# Reshaping a nanobody against a SarA/Rot family regulator

The starting design is a 113-residue nanobody (VHH) that sits with its CDR2 loop against a helix and a neighbouring loop of its target, flanked by CDR1, CDR3 and part of the framework. The target is a SarA/Rot family transcriptional regulator from Mammaliicoccus sciuri, or possibly one domain of it. All structures and effects on binding described here come from computer prediction, not laboratory measurement.

Target sequence: MNMNEVIAYEKKRLSIINKMKELENITMNEIVVLSILRECSLEKINLKFIRHEMNKLDVPFQRPIQYLYNKEFFKKNRSLDDERSIELTHIDYDRIDDILKKLKTLLEEI

Starting nanobody: DVQLVESGGGLVQPGGSLRLSCAASESIFRGSFMAWYRQGPGEQRELVAVISTSGNTNYADSVKGRFTISRDNAKNMVYLLMSNLRPEDTAVYYCNRPLGGPWGQGTQVTVSS

Here is the predicted structure of the unmutated complex.
């Protein structure tokens, strides 16, 4: 794949991400969080796990987590095993699946 | 094609330990989170542990502090070290990538006095 093809692909990807912002009011950073949650798939997920995975991708952690929390994608609780540790619970996997499916559909249209 | 082979199960007394192994094909293993699941008698398969490509781990509450998941990326191997085993840990244990399929045969773990 040459440079022009890479740039054209990236422009298409960004256009789809902008459309997700219009339709779902969700950014690329939130989509990355949702993808990590879905791949982990546990009922309770340690916030440190998510932070580590976001840091590996050089994606900001705090604002996307707070935004998704405010939108009720999950709850935050202190861990029963470690009160200083935060766990994400009541993760709305059905809603996450709907969003990721919409993204997949948009990718297939271009 | 056999893409997932679990082993290391057996009969063990309460409080005992076992180390499960999973040999995965490169097509399943490469670049993927890996996980252990278990299925008890008459129950649905449940996720008990997950490990990211970099070795970051998370566990179901029922096994925290007792089970340790690990991986060897060079050998396409995933492990589950189970300690302080309880009768309720009795199940067939499976490995896979999350949201993956098809499944291997699994390995039976039986905890009984």
């Amino acid at each position: 794949m040459n440079m022009n093809e890479v740039i054209a692909y990236e422009k298409k990807r960004l256009s789809i991400i902008n459309k997700m912002k219009e339709l779902e009011n969700i950014t690329m950073n939130e989509i990355v969080v949702l993808s990590i949650l879905r791949e982990c798939s546990l009922e309770k997920i340690n916030l440190k796990f998510i932070r580590h995975e976001m840091n590996k991708l050089d994606v900001p952690f705090q604002r996307p987590i707070q935004y998704l929390y405010n939108k009720e994608f999950f709850k935050k609780n202190r861990s029963l095993d470690d009160e200083r540790s935060i766990e994400l619970t009541h993760i709305d996997y059905d809603r996450i699946d709907d969003i990721l499916k919409k993204l997949k559909t948009l990718l297939e249209e271009i | 094609d056999v893409q997932l082979v679990e082993s290391g199960g057996g009969l063990v007394q309460p409080g005992g330990s076992l180390r499960l192994s999973c040999a995965a094909s490169e097509s399943i293993f490469r670049g993927s989170f890996m996980a252990w699941y278990r299925q008890g008698p008459g129950e649905q398969r449940e996720l008990v542990a997950v490990i990211s490509t970099s070795g970051n781990t998370n566990y179901a509450d029922s096994v925290k502090g007792r089970f340790t998941i690990s991986r060897d990326n060079a050998k396409n191997m995933v492990y589950l070290l189970m300690s302080n085993l309880r009768p309720e840990d009795t199940a067939v244990y499976y490995c896979n990538r999350p949201l993956g399929g098809p499944w291997g045969q699994g390995t039976q773990v039986t905890v009984s006095s």

Residues are numbered sequentially along each chain, not by an antibody scheme. Binder F33, L47, V50 and N58 cover a patch formed by target E39, C40, S41, L42 and F49. Binder S52, T53, S54 and N56 hydrogen-bond along the helix carrying target F49, E53 and K56. At the edges, binder P98 and L99 meet target E39 and R38, while binder D61 and K64 form salt bridges with target K44 and E87.

Every replacement is made in the binder. Each variant is built on the current lead, the best design so far, and judged against it.

## 1. V50L

Q: Plainly put, is V50L predicted to help or harm binding?

A: It harms it badly. Binder V50, in CDR2, rests against target C40 and L42, and with leucine no reliable complex emerges. Both side chains are hydrophobic, so the likely problem is fitting a longer one into a snug space.

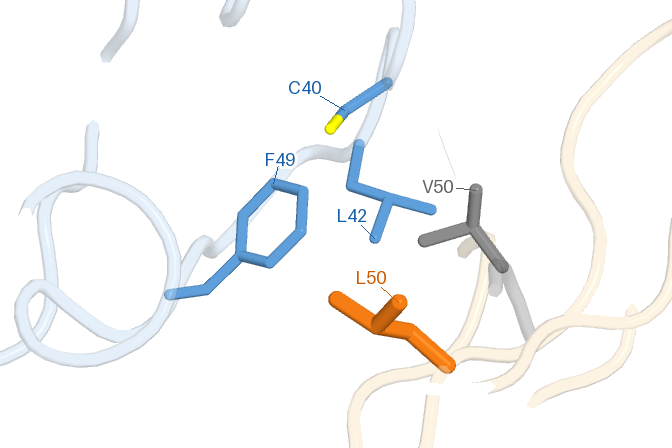
V50L beside target C40, L42 and F49, with the old side chain gray, the new one orange and the target's residues blue. Each close-up shows one of several predicted models, with close polar atoms joined by dashes; a bond that most other predictions lack is treated as absent in the text.

## 2. T57L

Q: Where does the T57L variant land relative to the current lead in predicted binding?

A: Far below it. Binder T57 only grazes target F49, yet the leucine variant has no dependable docking position. So faint a contact does not explain the loss; threonine may instead support the shape of CDR2.

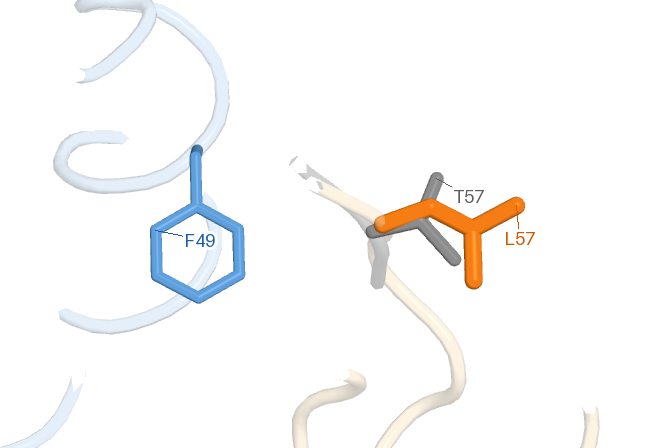
T57L and target F49.

## 3. S54P

Q: If S54P is made, does predicted binding suffer?

A: Yes, severely. Binder S54 lies against target K56 and hydrogen-bonds to it, whereas the proline variant cannot be placed with confidence. Proline restricts the backbone and lacks an amide hydrogen, which may distort this turn of CDR2.

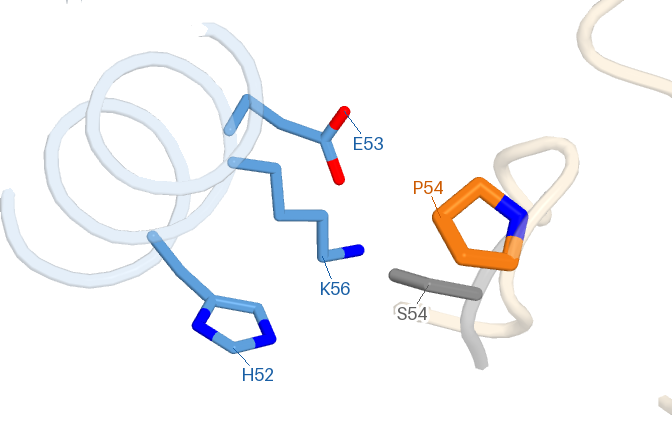
S54P near target H52, E53 and K56.

## 4. T53S and Y59R

Q: Is the variant with T53S and Y59R predicted to be a stronger binder?

A: Yes, stronger, and it becomes the current lead. Binder position 53 gives up its hydrogen bond to target K56, and arginine at 59 just brushes target L42, as tyrosine does. Elsewhere, binder K64 gains a salt bridge with target D81. That may contribute, but neither replacement can be credited separately.

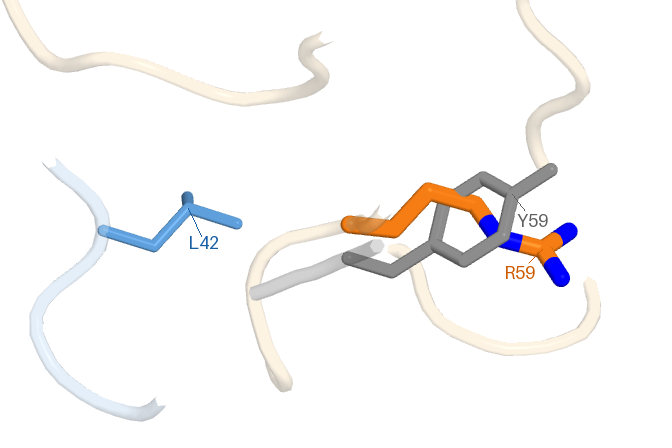
Y59R and target L42.

## 5. S54G, N56L and R59Y

Q: Which is expected to bind more tightly, the current lead or the variant with S54G, N56L and R59Y?

A: The current lead, by a wide margin. In it, binder S54 and N56 hydrogen-bond to target E53. The asparagine also bonds to the backbone of target F49 and lies against F49 and H52, while binder R59 hardly participates. The variant yields no trustworthy complex. Leucine cannot reproduce asparagine's polar contacts, but the blame could be shared.

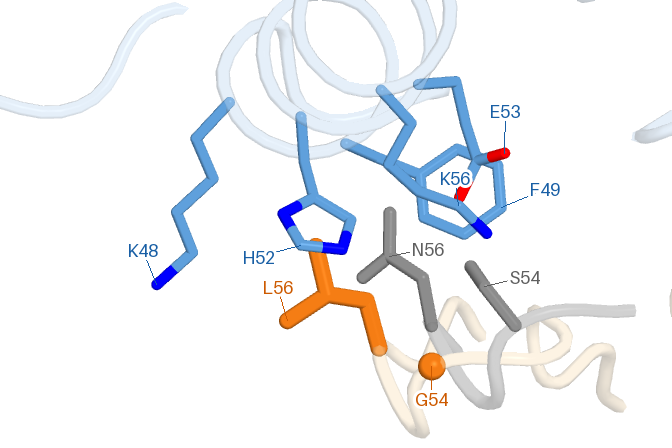
N56L and S54G near target F49, H52, E53 and K56.

## 6. L99F

Q: Does L99F help or harm binding in the prediction?

A: It harms it. Leucine and phenylalanine at this CDR3 position both lean on target R38, so the contacts leave the decline unexplained. Perhaps a bulkier, wholly nonpolar ring suits this polar edge less well.

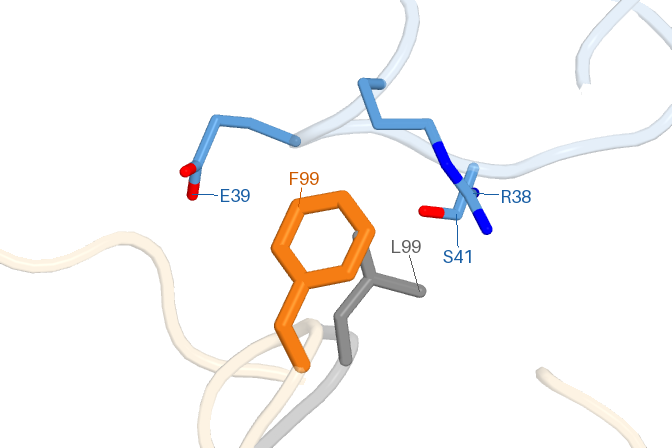
L99F beside target R38, E39 and S41.

## 7. N58D

Q: Where does the N58D variant stand against the current lead in modelled binding?

A: Above it, so N58D is carried forward. Aspartate keeps asparagine's packing against target L42 and F49 and adds a hydrogen bond to the backbone of target N46. A carboxylate is a good acceptor for a backbone amide, and this anchor apparently outweighs the loss of the bond between binder N56 and target E53.

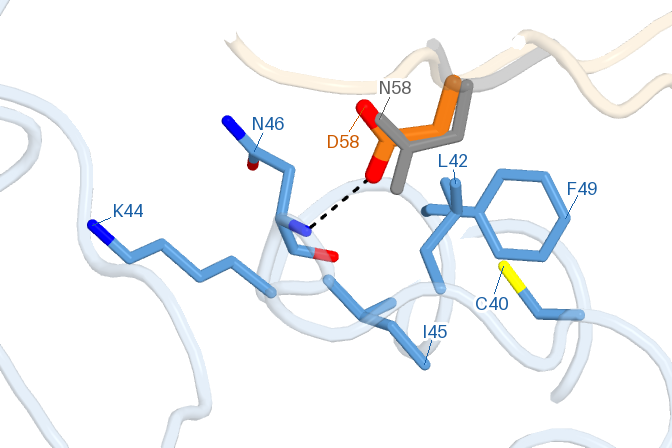
N58D among target L42, K44, I45, N46 and F49.

## 8. S52T, S54H and R59E

Q: With S52T, S54H and R59E, is binding expected to suffer?

A: Yes, greatly. In the current lead, binder S52 and S54 both hydrogen-bond to target E53, and binder R59 skims target L42. No convincing arrangement is found for the variant. Larger side chains might crowd the target glutamate, though the charge reversal at binder position 59 could also matter.

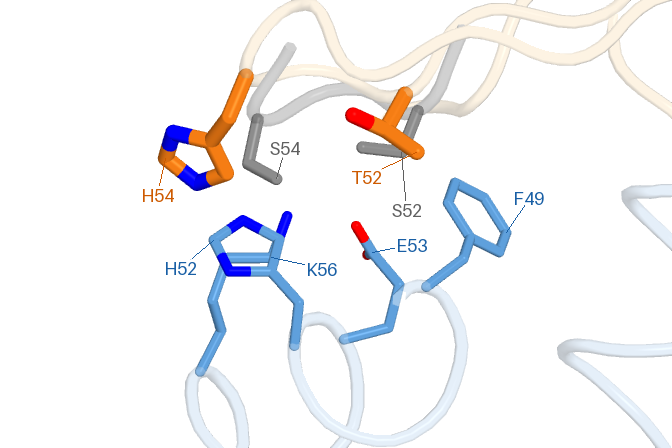
S52T and S54H near target F49, H52, E53 and K56.

## 9. F33Y and S54G

Q: Do F33Y and S54G make a stronger binder in the prediction?

A: No, a much weaker one. Tyrosine in CDR1 keeps phenylalanine's contacts with target E39, C40, F49 and E53 and adds a hydrogen bond to E53. Glycine loses serine's bond to that glutamate and most of its contact with target K56, while binder N56 regains its bond to target E53. These modest exchanges do not readily explain so large a drop.

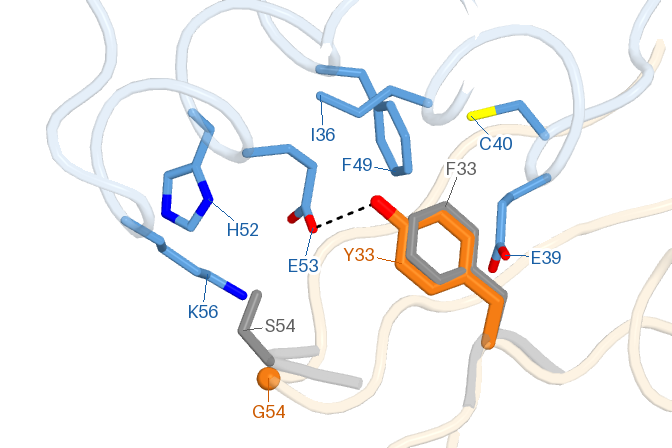
F33Y and S54G with target E39, C40, F49, E53 and K56.

## 10. F33Y and L99H

Q: Between the current lead and the variant with F33Y and L99H, which has the tighter predicted binding?

A: Neither; they look equivalent, and the lead stays. Binder Y33 again keeps its packing and bonds to target E53. Binder H99 lies against target R38, as leucine does, and adds hydrogen bonds to the R38 backbone and to target S41. Extra bonds need not bring a gain, perhaps because polar groups must shed water to form them.

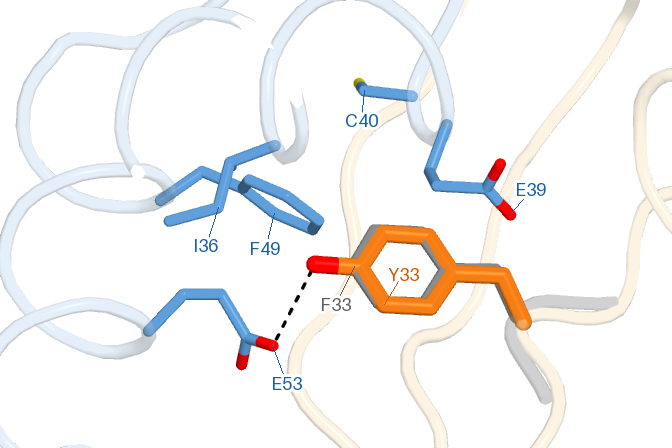
F33Y among target I36, E39, C40, F49 and E53.

## 11. S52R, D58A and P98R

Q: Taken together, are S52R, D58A and P98R expected to help or harm binding?

A: They harm it greatly, leaving no reliable complex. The replacements remove the serine that bonds to target E53, the aspartate that holds the target N46 backbone and the proline resting on target E39. Arginines near glutamates sound attractive, but opposite charges help only if the side chains fit. No single culprit can be identified.

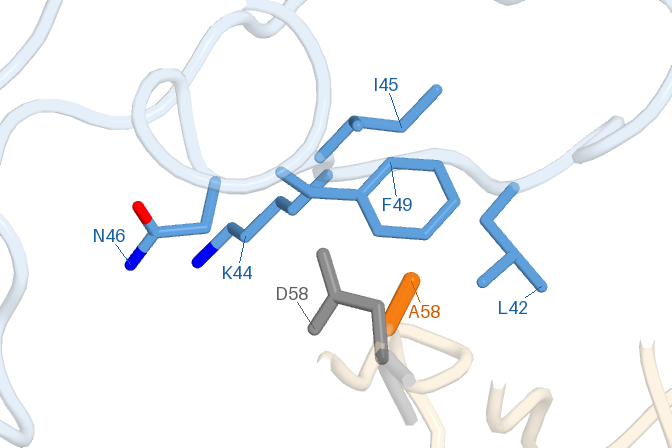
D58A near target L42, N46 and F49.

## 12. S54G

Q: Where does S54G alone land in predicted binding?

A: On par with the current lead, which is retained. Glycine forfeits the bond to target E53 and scarcely reaches target K56, but binder N56 picks up a bond to that glutamate, possibly compensating. Serine therefore looks dispensable here, and the drop in variant 9 seems to depend on pairing S54G with F33Y.

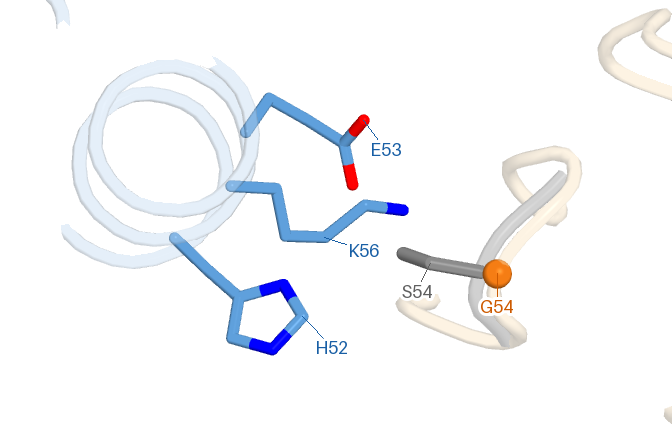
S54G near target H52, E53 and K56.

## 13. L99H

Q: If L99H is made by itself, does modelled binding suffer?

A: No, it holds steady, and the lead is unchanged. Histidine preserves leucine's packing on target R38 and adds hydrogen bonds to R38, including its backbone, and to target S41. This edge seems to accept a polar ring without rewarding it.

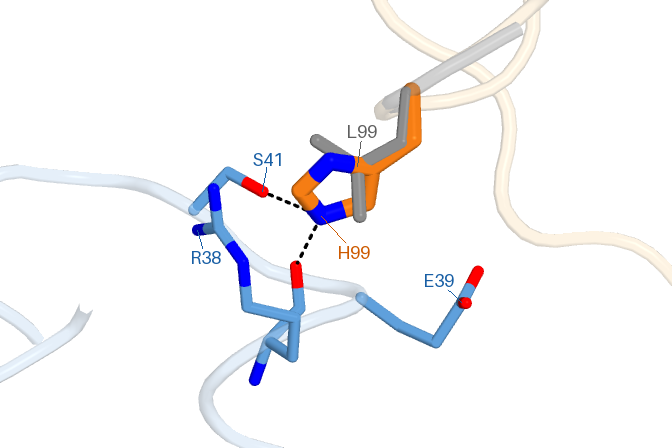
L99H beside target R38, E39 and S41.

## 14. F33M

Q: Is the F33M variant computed to be a stronger binder?

A: No, it is far weaker. Binder F33 spans target E39, C40, F49 and E53, and the methionine variant finds no dependable fit. A flexible chain probably cannot stand in for the broad, flat ring that phenylalanine and tyrosine share.

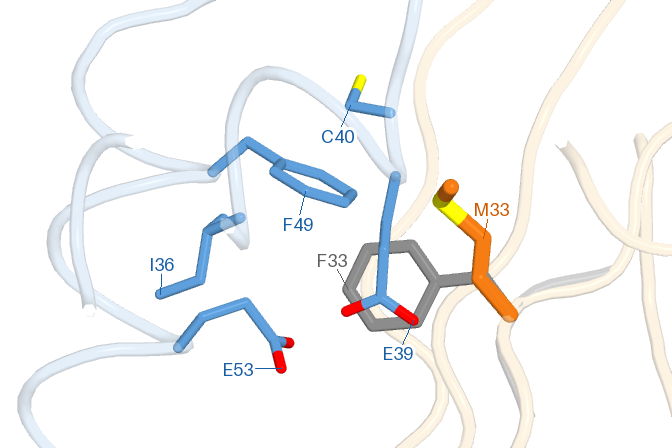
F33M laid onto the earlier design's pose, with target E39, C40, F49 and E53.

## 15. N56T, D58L and P98L

Q: Which is predicted to hold the target more tightly, the current lead or the variant with N56T, D58L and P98L?

A: The current lead, by far. Its N56 and D58 bond to the target backbone at F49 and N46, respectively, and its P98 touches target E39. The variant cannot be docked with confidence. Leucine cannot supply aspartate's bond and threonine may be too short to supply asparagine's, though their effects are not separated from that of P98L.

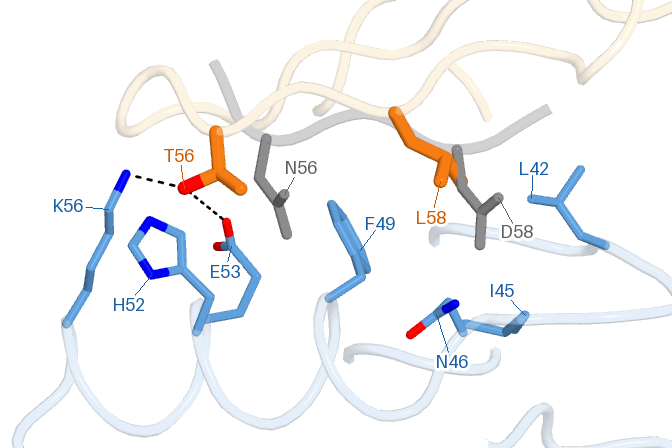
N56T and D58L near target L42, N46, F49 and H52.

## 16. S54Y, R59F and L99H

Q: Do S54Y, R59F and L99H help or harm predicted binding?

A: They help, and this variant becomes the current lead. Binder Y54 trades serine's hydrogen bond for packing across target E53, K56 and L57. Binder F59, like arginine, only grazes target L42, and binder H99 adds a hydrogen bond while still lying against target R38. Binder N56 switches its bond from the target F49 backbone to E53.

Since L99H alone makes little difference, the wider coverage by tyrosine is a plausible source of the gain, but no variant isolates it.

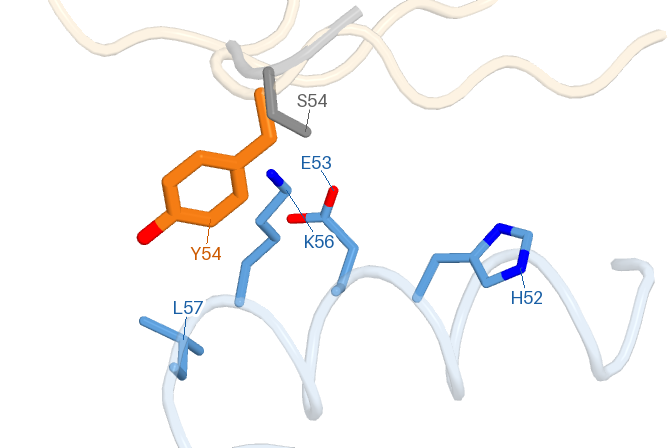
S54Y with target H52, E53, K56 and L57.

## 17. D58N

Q: Where does the D58N variant fall relative to the current lead in expected binding?

A: Far below it. Asparagine still packs against target L42 and F49 and even reaches C40, but the bond to the target N46 backbone disappears. Together with variant 7, this suggests that the carboxylate's hold on the loop matters more than a little extra packing.

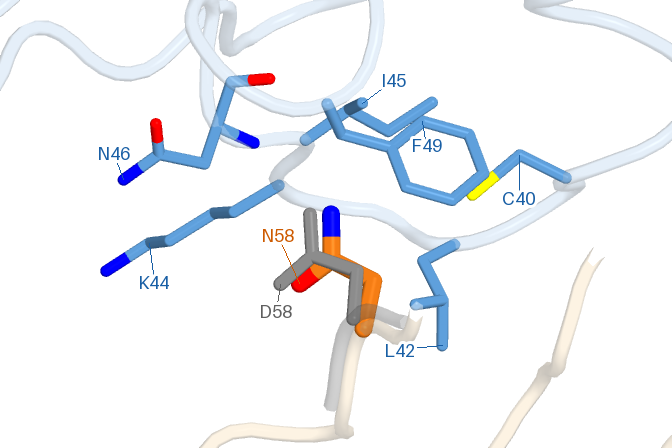
D58N among target C40, L42, N46 and F49.

## 18. F33H, F59M and P98K

Q: Does predicted binding suffer with F33H, F59M and P98K?

A: Yes, heavily, and no credible complex forms. In the current lead, binder F33 covers target E39, C40 and F49, binder P98 meets target E39, and binder F59 is marginal. Histidine's smaller, polar ring may cover the patch poorly, and lysine may loosen CDR3, but their shares are unknown.

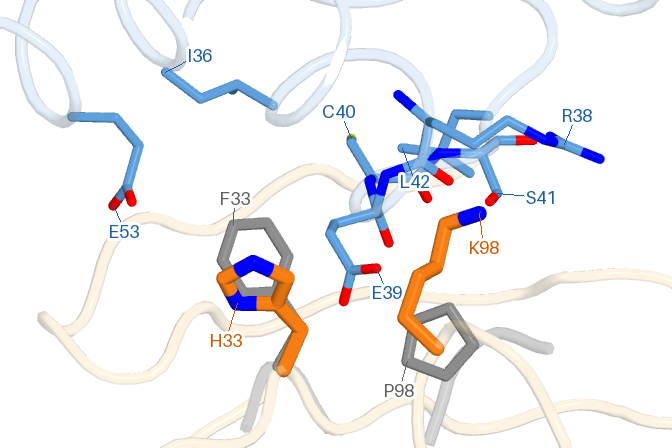
F33H and P98K laid onto the earlier design's pose, with target R38, E39, C40 and E53.

## 19. F33V and D58K

Q: Is the variant with F33V and D58K expected to bind more strongly?

A: No, much more weakly, with no reliable placement on the target. Valine removes the ring covering target C40 and F49, and lysine removes the acceptor for the target N46 backbone. Either could be enough, since both positions are sensitive to single replacements.

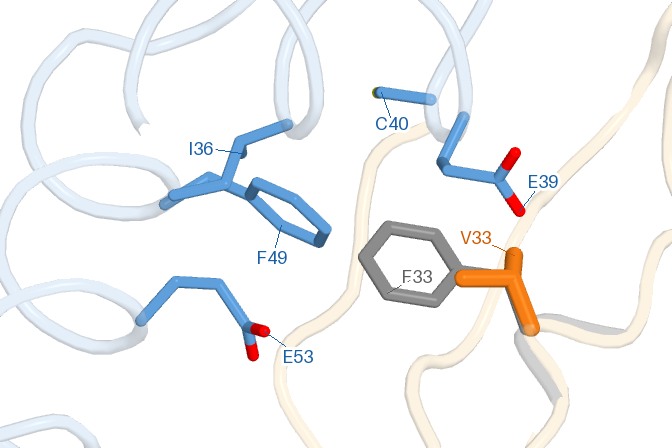
F33V laid onto the earlier design's pose, with target E39, C40 and F49.

## What this target wants from a binder

The best design is variant 16, which differs from the start by T53S, S54Y, N58D, Y59F and L99H. Its predicted binding is far better than the starting design's, although the modelled interface is only moderately certain.

Final nanobody: DVQLVESGGGLVQPGGSLRLSCAASESIFRGSFMAWYRQGPGEQRELVAVISSYGNTDFADSVKGRFTISRDNAKNMVYLLMSNLRPEDTAVYYCNRPHGGPWGQGTQVTVSS

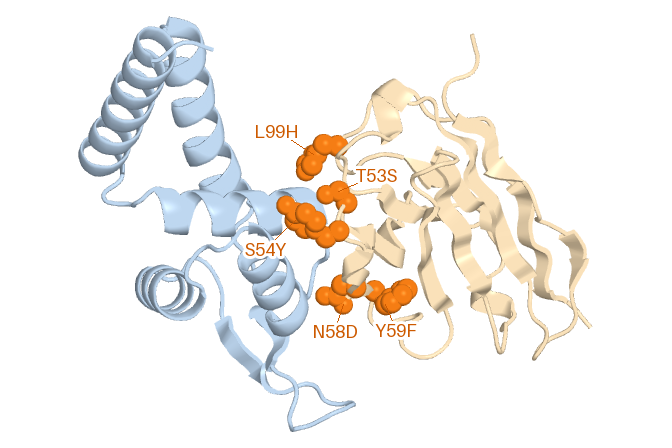
The whole final complex, with the target pale blue, the binder pale orange and the side chains that differ from the start as orange spheres.

The predictions favor close hydrophobic coverage of target C40, L42 and F49, with phenylalanine at binder position 33 and a compact valine at 50. Beside these, they favor aspartate at binder position 58, bonded to the target N46 backbone. This is the best-supported improvement, tested alone in both directions.

Along the target helix, the preferred design keeps small polar side chains, binder S52 and N56, on target E53, and lays binder Y54 across target E53, K56 and L57. The evidence for these comes from combined replacements. At the rim, binder P98 meets target E39, and leucine or histidine at 99 serves against target R38. Binder L47 and the salt bridges from binder D61 and K64 persist but are untested.

In the binder, the predictions argue against leucine at 50 or 57, proline at 54, methionine at 33, phenylalanine at 99, pairing Y33 with G54, and giving up D58. They favor preserving fit and the backbone anchor over simply adding hydrogen bonds.